Antibody mutations against a Paenibacillus DUF3888 protein

The surface covered by this antibody Fv was built mostly of β-strands, with acidic and basic side chains lying among hydrophobic ones. It belonged to a DUF3888 domain-containing protein from Paenibacillus. All structures and binding effects here came from computation, not measurement.

Target: MHCTATLSPKISDAITGYYGEPRLYGLYDAEILNIDRLFEGSFYFRVKVLVKTFVGAHNPPYGNEIITLSVSALGVSVDHFEHRKG

Starting design: VH: QVQLKQSGPGLVQPGGSLSITCTVSGFSSTIYLDHWVRQSPGKGLEWLGVITSRGTTWYNTPFTSRLSINKDNSKSQVFFKMNSLQSNDTAIYYCARYALLNLQWTYYWGQGTLVTVSA VL: DIQMTQSPVILSVSPGERVSFSCRASQSVLIDVHWYQQRTNGSPRLLIKYAAILLSGIPSRFSGSGSGTDFTLSINSVESEDIADYYCQQDNISNTTFGAGTKLELK

Structure prediction before any mutation:
Amino acid sequence: MHCTATLSPKISDAITGYYGEPRLYGLYDAEILNIDRLFEGSFYFRVKVLVKTFVGAHNPPYGNEIITLSVSALGVSVDHFEHRKG
Amino acid sequence: QVQLKQSGPGLVQPGGSLSITCTVSGFSSTIYLDHWVRQSPGKGLEWLGVITSRGTTWYNTPFTSRLSINKDNSKSQVFFKMNSLQSNDTAIYYCARYALLNLQWTYYWGQGTLVTVSA
Amino acid sequence: DIQMTQSPVILSVSPGERVSFSCRASQSVLIDVHWYQQRTNGSPRLLIKYAAILLSGIPSRFSGSGSGTDFTLSINSVESEDIADYYCQQDNISNTTFGAGTKLELK
């Protein structure tokens, strides 16, 4: 959970960028699909997470958002965002 | 040692259903993904879908209407079911677990299940 | 969907020669290309992740390079155990896809 909490501002920004408005999601429900260190002995990672989005009190419409991130000592960038209807 | 053992070969009539069970042993982590991939002479390797450790599924678009992946964590089993098979579904079907073990993320593959759809 | 085009279909080389396998994506996949080896009657085996990262236990004669759309797997001195089919895979876009493969054979 510490890893997903560190990424939360970038996840929120990507979701808002896709929808044109904020959507709710449960950070503790986020699923790690992939974490790979890109250079041995470095703090540089490719991370892929699945986030489930909703409105109001977990109301439809639902979304499954797959977010690909690069994480380094210098920061986090979103490399790809993909939406699928939940 | 991590091992994925798939249920044995299948002969399926056209229009029939395919079920494969993948049983995992030697693995104790809760952080993994279970992929399904098939291989045929005509289409090569095709990714079919994935189920996460929490049960969220994601299917390759052409298969969404006829593919179902489920799991039973208490038995360390993943279940693959595909409906409405035709001759071009003849292939070797693989389960593959992507997981972190010994500080490395890698795939652990089943032995493959040959499925023949004969007219 | 992203198409992954591998060339050539077959590589025939003598032991000790350098060989290169080509993989081209129909659109940019950044560095999210992985390479697999599959020997006769075997399951696929992951060799290289993210274009260039060699997995533990893979001989150092294997290397990978590329980004965007053009990717290369190389073996700098082919050995007999390298006879296999080689596949590239992209997983940048949701429906991961594989190339059709390149068969490596010895003369």

Numbering runs sequentially along each chain. Binder residues are marked heavy or light, and all others are the target's. At the start, the heavy chain lay along Asp29 to Ile35 and reached Leu50, Lys52, Ile66 and Arg84. The light chain faced Asp36, Leu38, Arg46, Lys48 and the strand bearing His80 and Glu82. Each trial was made from, and compared with, the best design so far, called the template.

Trial 1 was light I31V+K49D+D91F. Light Ile31 had rested against Leu38, light Lys49 had formed a salt bridge with Asp36, and the light Asp91 backbone had hydrogen-bonded to Lys48. The variant was a far poorer predicted binder, with no dependable placement on the target. Facing Asp36 with another carboxylate was one plausible cause.

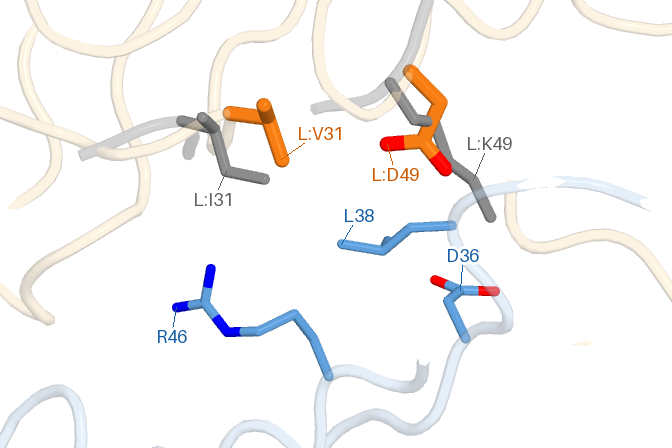
Light I31V+K49D near Asp36, Leu38 and Arg46, with old side chains gray, new ones orange and target residues blue. Throughout, dashed lines are the polar contacts of just the one model drawn; the text goes by what most predictions agree on, which may be fewer bonds.

In trial 2, light I53V+N92S, light Ile53 had contacted Leu38, while light Asn92 had grazed Arg46 and His80. Computed binding went up, and this became the template. Light Val53 kept the Leu38 contact and light Ser92 just reached His80. Smaller side chains may have fitted more easily, but the contacts did not explain the gain.

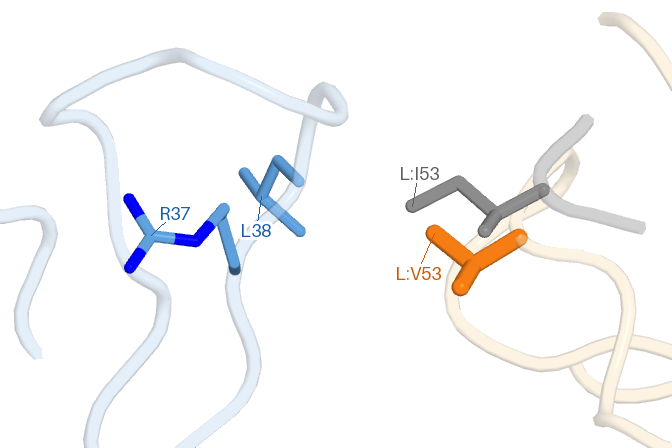
Light I53V beside Arg37 and Leu38.

Trial 3 combined heavy T52I with light L30F+Y50D. Heavy Thr52 had hydrogen-bonded to Glu31, and light Leu30 had brushed Arg46 and Asp79. Light Tyr50 had bonded to Asn34 while lying against Asp36, Leu38 and Arg46. The set was predicted to be severely damaging, and its pose was uncertain. Losing both hydroxyls, or exchanging a ring for an acid near Asp36, could have been responsible.

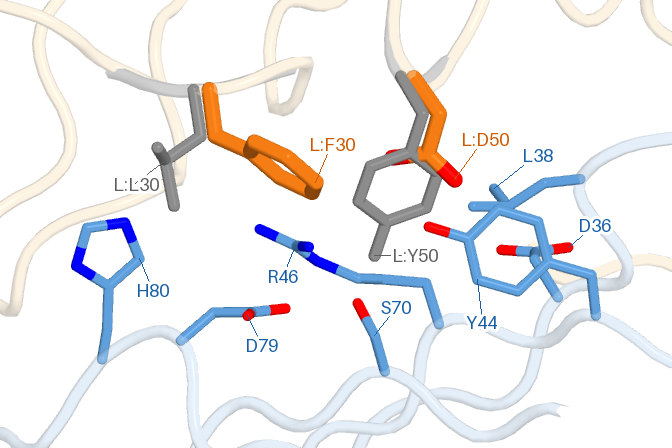
Light Y50D+L30F laid onto the earlier design's pose, near Asp36, Leu38, Arg46 and Asp79.

Trial 4 joined heavy S53N+Y98L to light S94K. Heavy Ser53 had skimmed Glu31, heavy Tyr98 had hydrogen-bonded to Asn34, and the light Ser94 backbone had bonded to Glu82. It came out behind in the prediction. Heavy Asn53 stayed marginal, heavy Leu98 touched Asn34 without bonding, and light Lys94 made no salt bridge with Glu82. The lost hydrogen bonds probably outweighed the packing gained elsewhere.

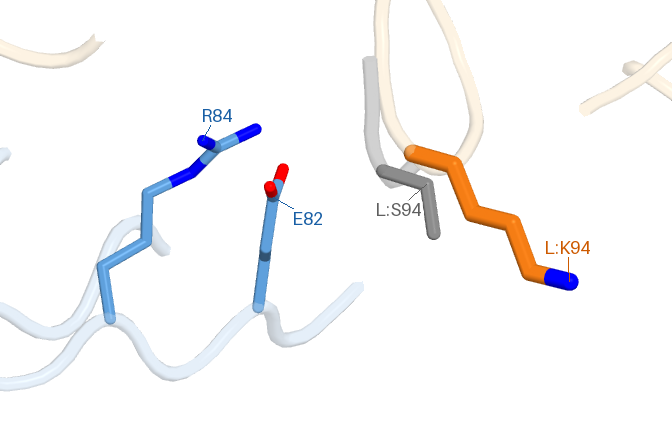
Light S94K beside Glu82 and Arg84.

Heavy T52L+R54H, trial 5, altered the loop over Glu31. Heavy Thr52 had bonded to that residue, and heavy Arg54 had leaned on it while bonding to the Asp29 backbone. The pair was predicted to impair binding greatly, and no reliable complex emerged. Leucine has no hydroxyl, and histidine is shorter than arginine and mostly neutral, so both probably suited this acidic patch less well.

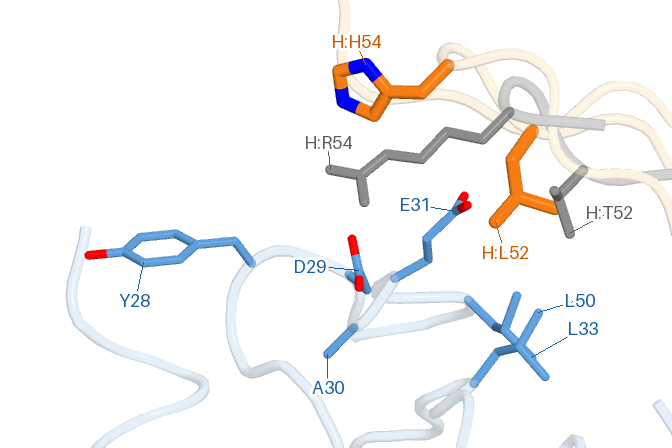
Heavy T52L+R54H near Asp29, Ala30, Glu31 and Leu33.

Trial 6 was heavy L103G+W105L. Heavy Leu103 had made no lasting contact, whereas heavy Trp105 had covered Leu33 and Asn34 and bonded to the Ile35 backbone. Computed binding went down sharply. Heavy Gly103 stayed clear of the target, heavy Leu105 lay against Asp36, and heavy Tyr98 switched its hydrogen bond from Asn34 to Asp36. In this setting, the new contacts apparently did not make up for the indole.

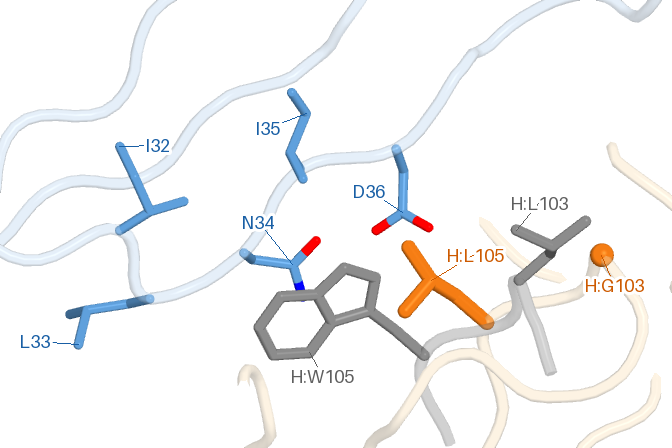
Heavy W105L+L103G along Ile32 to Asp36.

Trial 7 paired heavy Y98L with light V53D+S94D, at positions that had met Asn34, Leu38 and Glu82, respectively. The result was a poorer predicted binder. Heavy Leu98 hardly reached Asn34, light Asp53 left Leu38 and grazed Arg37, and light Asp94 sat close to Glu82. Repulsion between those last two carboxylates and the loss of hydrophobic contact were likely costs.

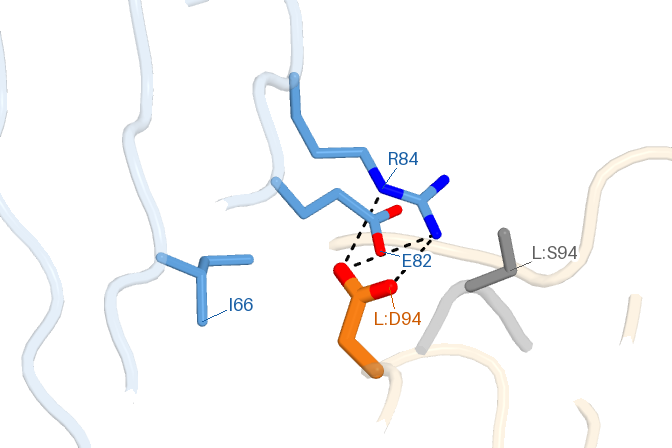
Light S94D near Ile66, Glu82 and Arg84, with the old binder laid onto the new pose.

In trial 8, light V53L+I93N, light Val53 had touched Leu38 and light Ile93 had touched His80. The mutations were predicted to be tolerated, with little change, and the template stayed. Light Leu53 met Asp36 instead, and light Asn93 still lay against His80, suggesting some latitude at both positions.

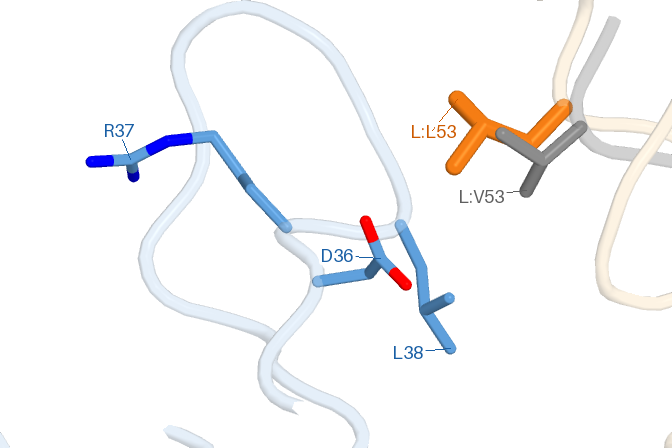
Light V53L beside Asp36, Arg37 and Leu38.

Trial 9 put heavy T52S with light L30F+D32F. Heavy Thr52 had bonded to Glu31, light Leu30 had been peripheral, and light Asp32 had formed a salt bridge with Arg46. This came out far behind in the prediction, without a trustworthy pose. Serine retained a hydroxyl, so suspicion fell more on the missing charge and added bulk beside Arg46, though the threonine methyl may also have mattered.

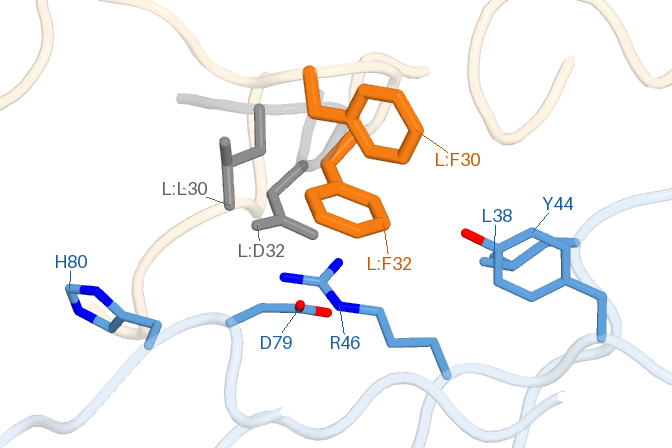
Light D32F+L30F near Leu38, Arg46, Asp79 and His80.

Trial 10, heavy T52N with light K49Y, replaced the partners of Glu31 and Asp36. It was predicted to be highly damaging, and the model could not place the antibody with confidence. Tyrosine could not reproduce the salt bridge, and asparagine may have held its polar group in the wrong place.

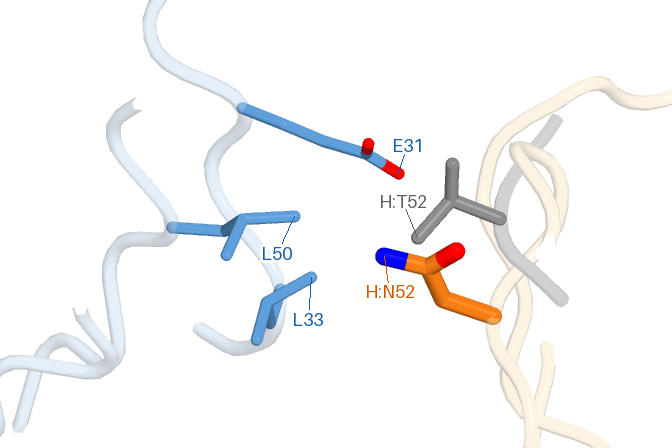
Heavy T52N near Glu31, Leu33 and Leu50.

Trial 11 brought together heavy S53R and light L30G+D32S. Heavy Ser53 and light Leu30 had made only glancing contacts, while light Asp32 had paired with Arg46. Computed binding fell steeply. Heavy Arg53 merely brushed Glu31, light Gly30 lost touch, and light Ser32 hydrogen-bonded to Arg46. Backbone bonds to Lys48 and Glu82 also disappeared. A neutral hydrogen bond seemed a weak substitute for the salt bridge.

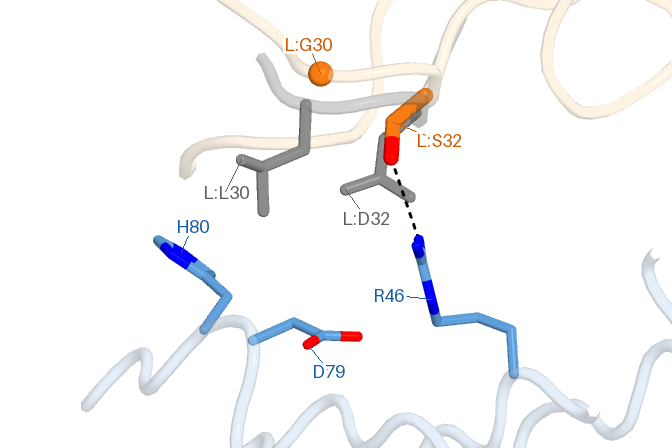
Light D32S+L30G near Arg46, Asp79 and His80.

Trial 12 comprised heavy T52L+W105L and light S92N. Heavy Thr52 had bonded to Glu31, heavy Trp105 had spanned Leu33 to Ile35, and light Ser92 had grazed His80. The variant was a much poorer predicted binder whose pose remained unresolved. Removing hydrogen-bond donors from two heavy-chain loops at once may have loosened their hold.

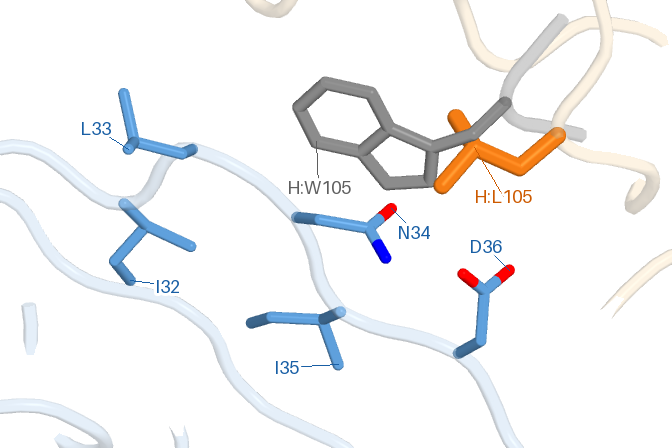
Heavy W105L along Ile32 to Asp36.

Light D32Y+Y50F, trial 13, changed the salt-bridge partner of Arg46 and the neighboring ring that had bonded to Asn34. It was predicted to impair binding severely. Light Tyr32 lay against Arg46 and bonded to Ser70 and Asp79, while light Phe50 kept its packing without the Asn34 bond. The pose shifted, and heavy-chain bonds to Lys52 and Asn34 were lost. The bulkier residue may have gained local contacts by displacing the rest of the interface.

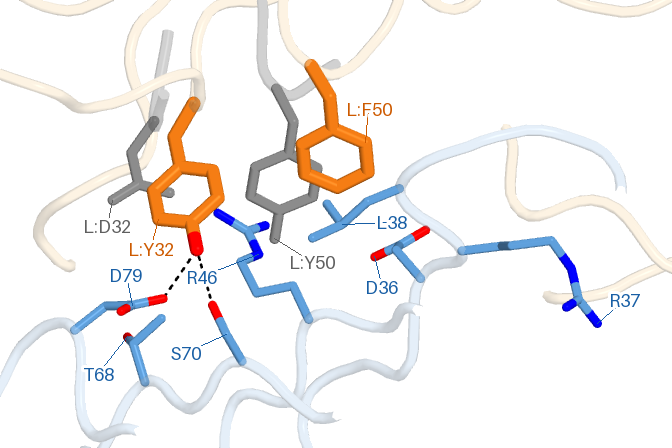
Light Y50F+D32Y near Asp36, Leu38, Arg46, Ser70 and Asp79.

Trial 14 was heavy T52Y with light S92N+S94D. The old residues had bonded to Glu31, skimmed His80 and bonded to Glu82, in that order. The prediction put it far behind, with no credible binding arrangement. A large ring replacing a compact threonine and an acid facing Glu82 were both possible causes.

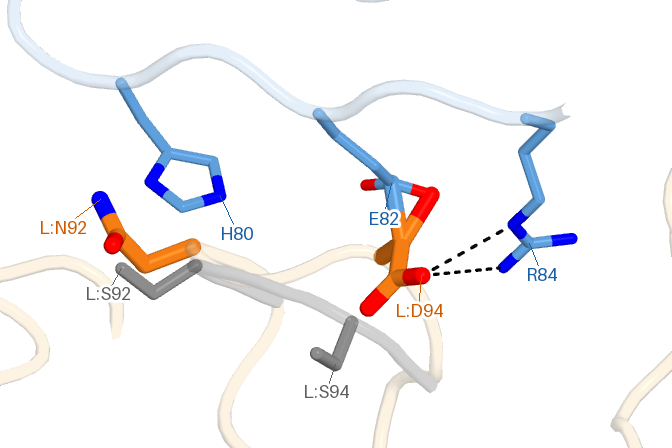
Light S94D+S92N near His80, Glu82 and Arg84.

Trial 15 combined heavy T56Q and light D32G. Heavy Thr56 had rested on Leu50 and bonded to Lys52, and light Asp32 had paired with Arg46. Computed binding dropped a long way, and the pose was unreliable. Glycine left Arg46 without its partner, while the longer glutamine may have fitted poorly between Leu50 and Lys52.

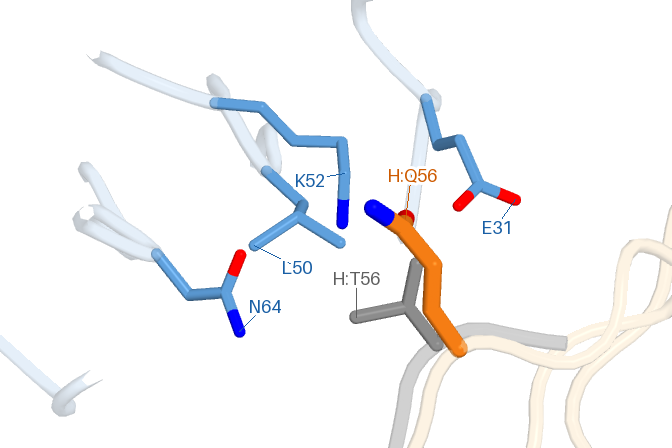
Heavy T56Q laid onto the earlier design's pose, near Leu50, Lys52 and Asn64.

Trial 16 was heavy W58F+L103G+W105L. Heavy Trp58 had contacted Leu33, Ile66 and Arg84, heavy Leu103 had made no lasting contact, and heavy Trp105 had covered Leu33 to Ile35. The set was predicted to improve binding and became the template. Heavy Phe58 lay against Asn64, Ile66 and Arg84, and heavy Leu105 against Asp36. Heavy Thr52 now reached Leu33, and backbone bonds formed to Glu31 and Ala30. Only heavy W58F separated this variant from trial 6, so it made the difference in this background, perhaps because the smaller ring let its loop settle closer.

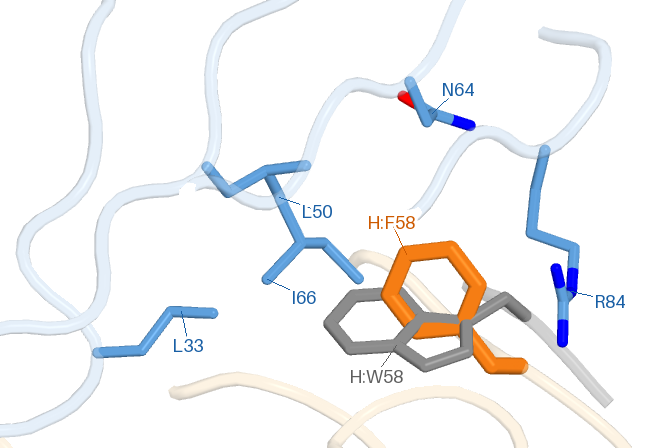
Heavy W58F among Leu33, Leu50, Asn64, Ile66 and Arg84.

In trial 17, heavy D34V+Y98S+L101E, only heavy Tyr98 had held a steady contact, touching Asn34 and bonding to Asp36. The variant was a better predicted binder and took over as the template. None of the new side chains engaged the target consistently, but heavy Ile31 gained contact with Ile32 and Leu33, and heavy Ser53 bonded to Glu31 through its side chain. The benefit was probably indirect, through loop positioning, and could not be assigned to one mutation.

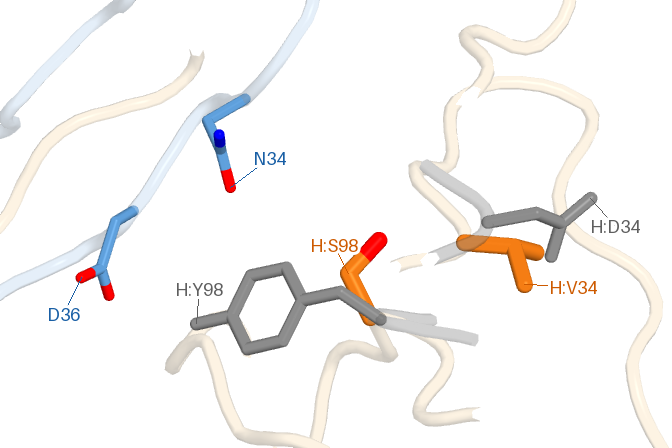
Heavy Y98S+D34V with Asn34 and Asp36.

Trial 18 was heavy T52Y+L100Y+Q104R. Heavy Thr52 had bonded to Glu31 and touched Leu33, heavy Leu100 had grazed Ile35, and heavy Gln104 had bonded to the Leu38 backbone while lying against Glu40. It was predicted to be strongly damaging. Heavy Tyr100 contacted Ile35 and heavy Arg104 formed a salt bridge with Glu40, but the Leu38 bond was gone. Heavy Tyr52 kept Leu33 and lost Glu31, and other contacts with Leu33, Asn34 and Leu50 vanished. The larger side chains probably disturbed a close fit.

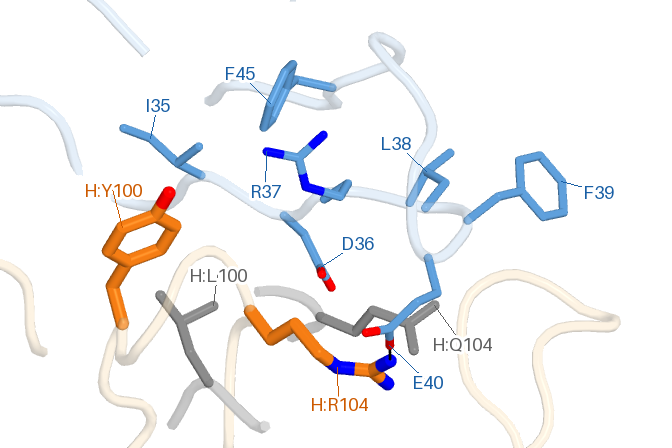
Heavy Q104R+L100Y near Ile35, Leu38 and Glu40.

The best design came from trial 17 and carried heavy D34V+W58F+Y98S+L101E+L103G+W105L and light I53V+N92S. It was a far better predicted binder than the start, with a confidently modelled interface.

Final design: VH: QVQLKQSGPGLVQPGGSLSITCTVSGFSSTIYLVHWVRQSPGKGLEWLGVITSRGTTFYNTPFTSRLSINKDNSKSQVFFKMNSLQSNDTAIYYCARSALENGQLTYYWGQGTLVTVSA VL: DIQMTQSPVILSVSPGERVSFSCRASQSVLIDVHWYQQRTNGSPRLLIKYAAVLLSGIPSRFSGSGSGTDFTLSINSVESEDIADYYCQQDSISNTTFGAGTKLELK

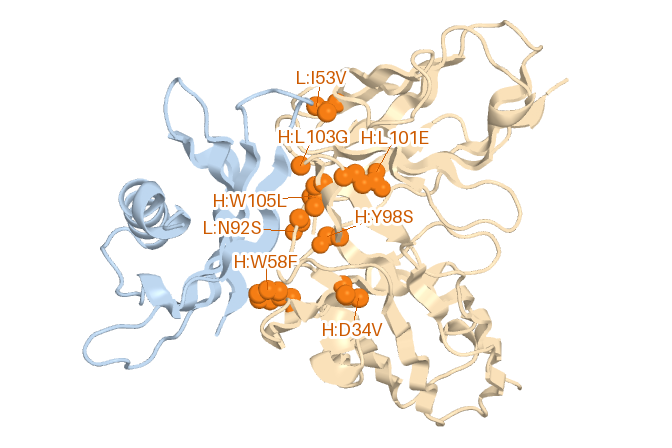
The whole final complex, with the target pale blue, the binder pale orange and side chains that differ from the start as orange spheres.

The predictions favored compact polar residues around Glu31, with heavy Thr52 and Ser53 bonding to it and heavy Arg54 reaching the backbone of Asp29 and Ala30. They also favored matched charges: light Asp32 for Arg46, light Lys49 for Asp36 and light Asp91 for Lys48. Every variant that replaced heavy Thr52, light Asp32 or light Lys49 was a far poorer predicted binder, although none of those mutations was tested alone.

Hydrophobic contact in the final model came from heavy Ile31 and Leu33 and light Ile93 around the target's Leu33, heavy Phe58 over Leu50 and Ile66, and light Tyr50 against Leu38 and Arg46. Heavy Gly103, Gln104 and Leu105 hydrogen-bonded along Asp36 to Leu38, though the glycine and leucine were favored only alongside heavy Phe58. Heavy Thr56 bonded to Lys52, and light Ser92 and Ser94 offered small hydroxyl side chains to Glu82. The predictions argued against acids facing Asp36 or Glu82, charge at light position 53, and added bulk near Glu31 or Arg46, even when it brought new local contacts.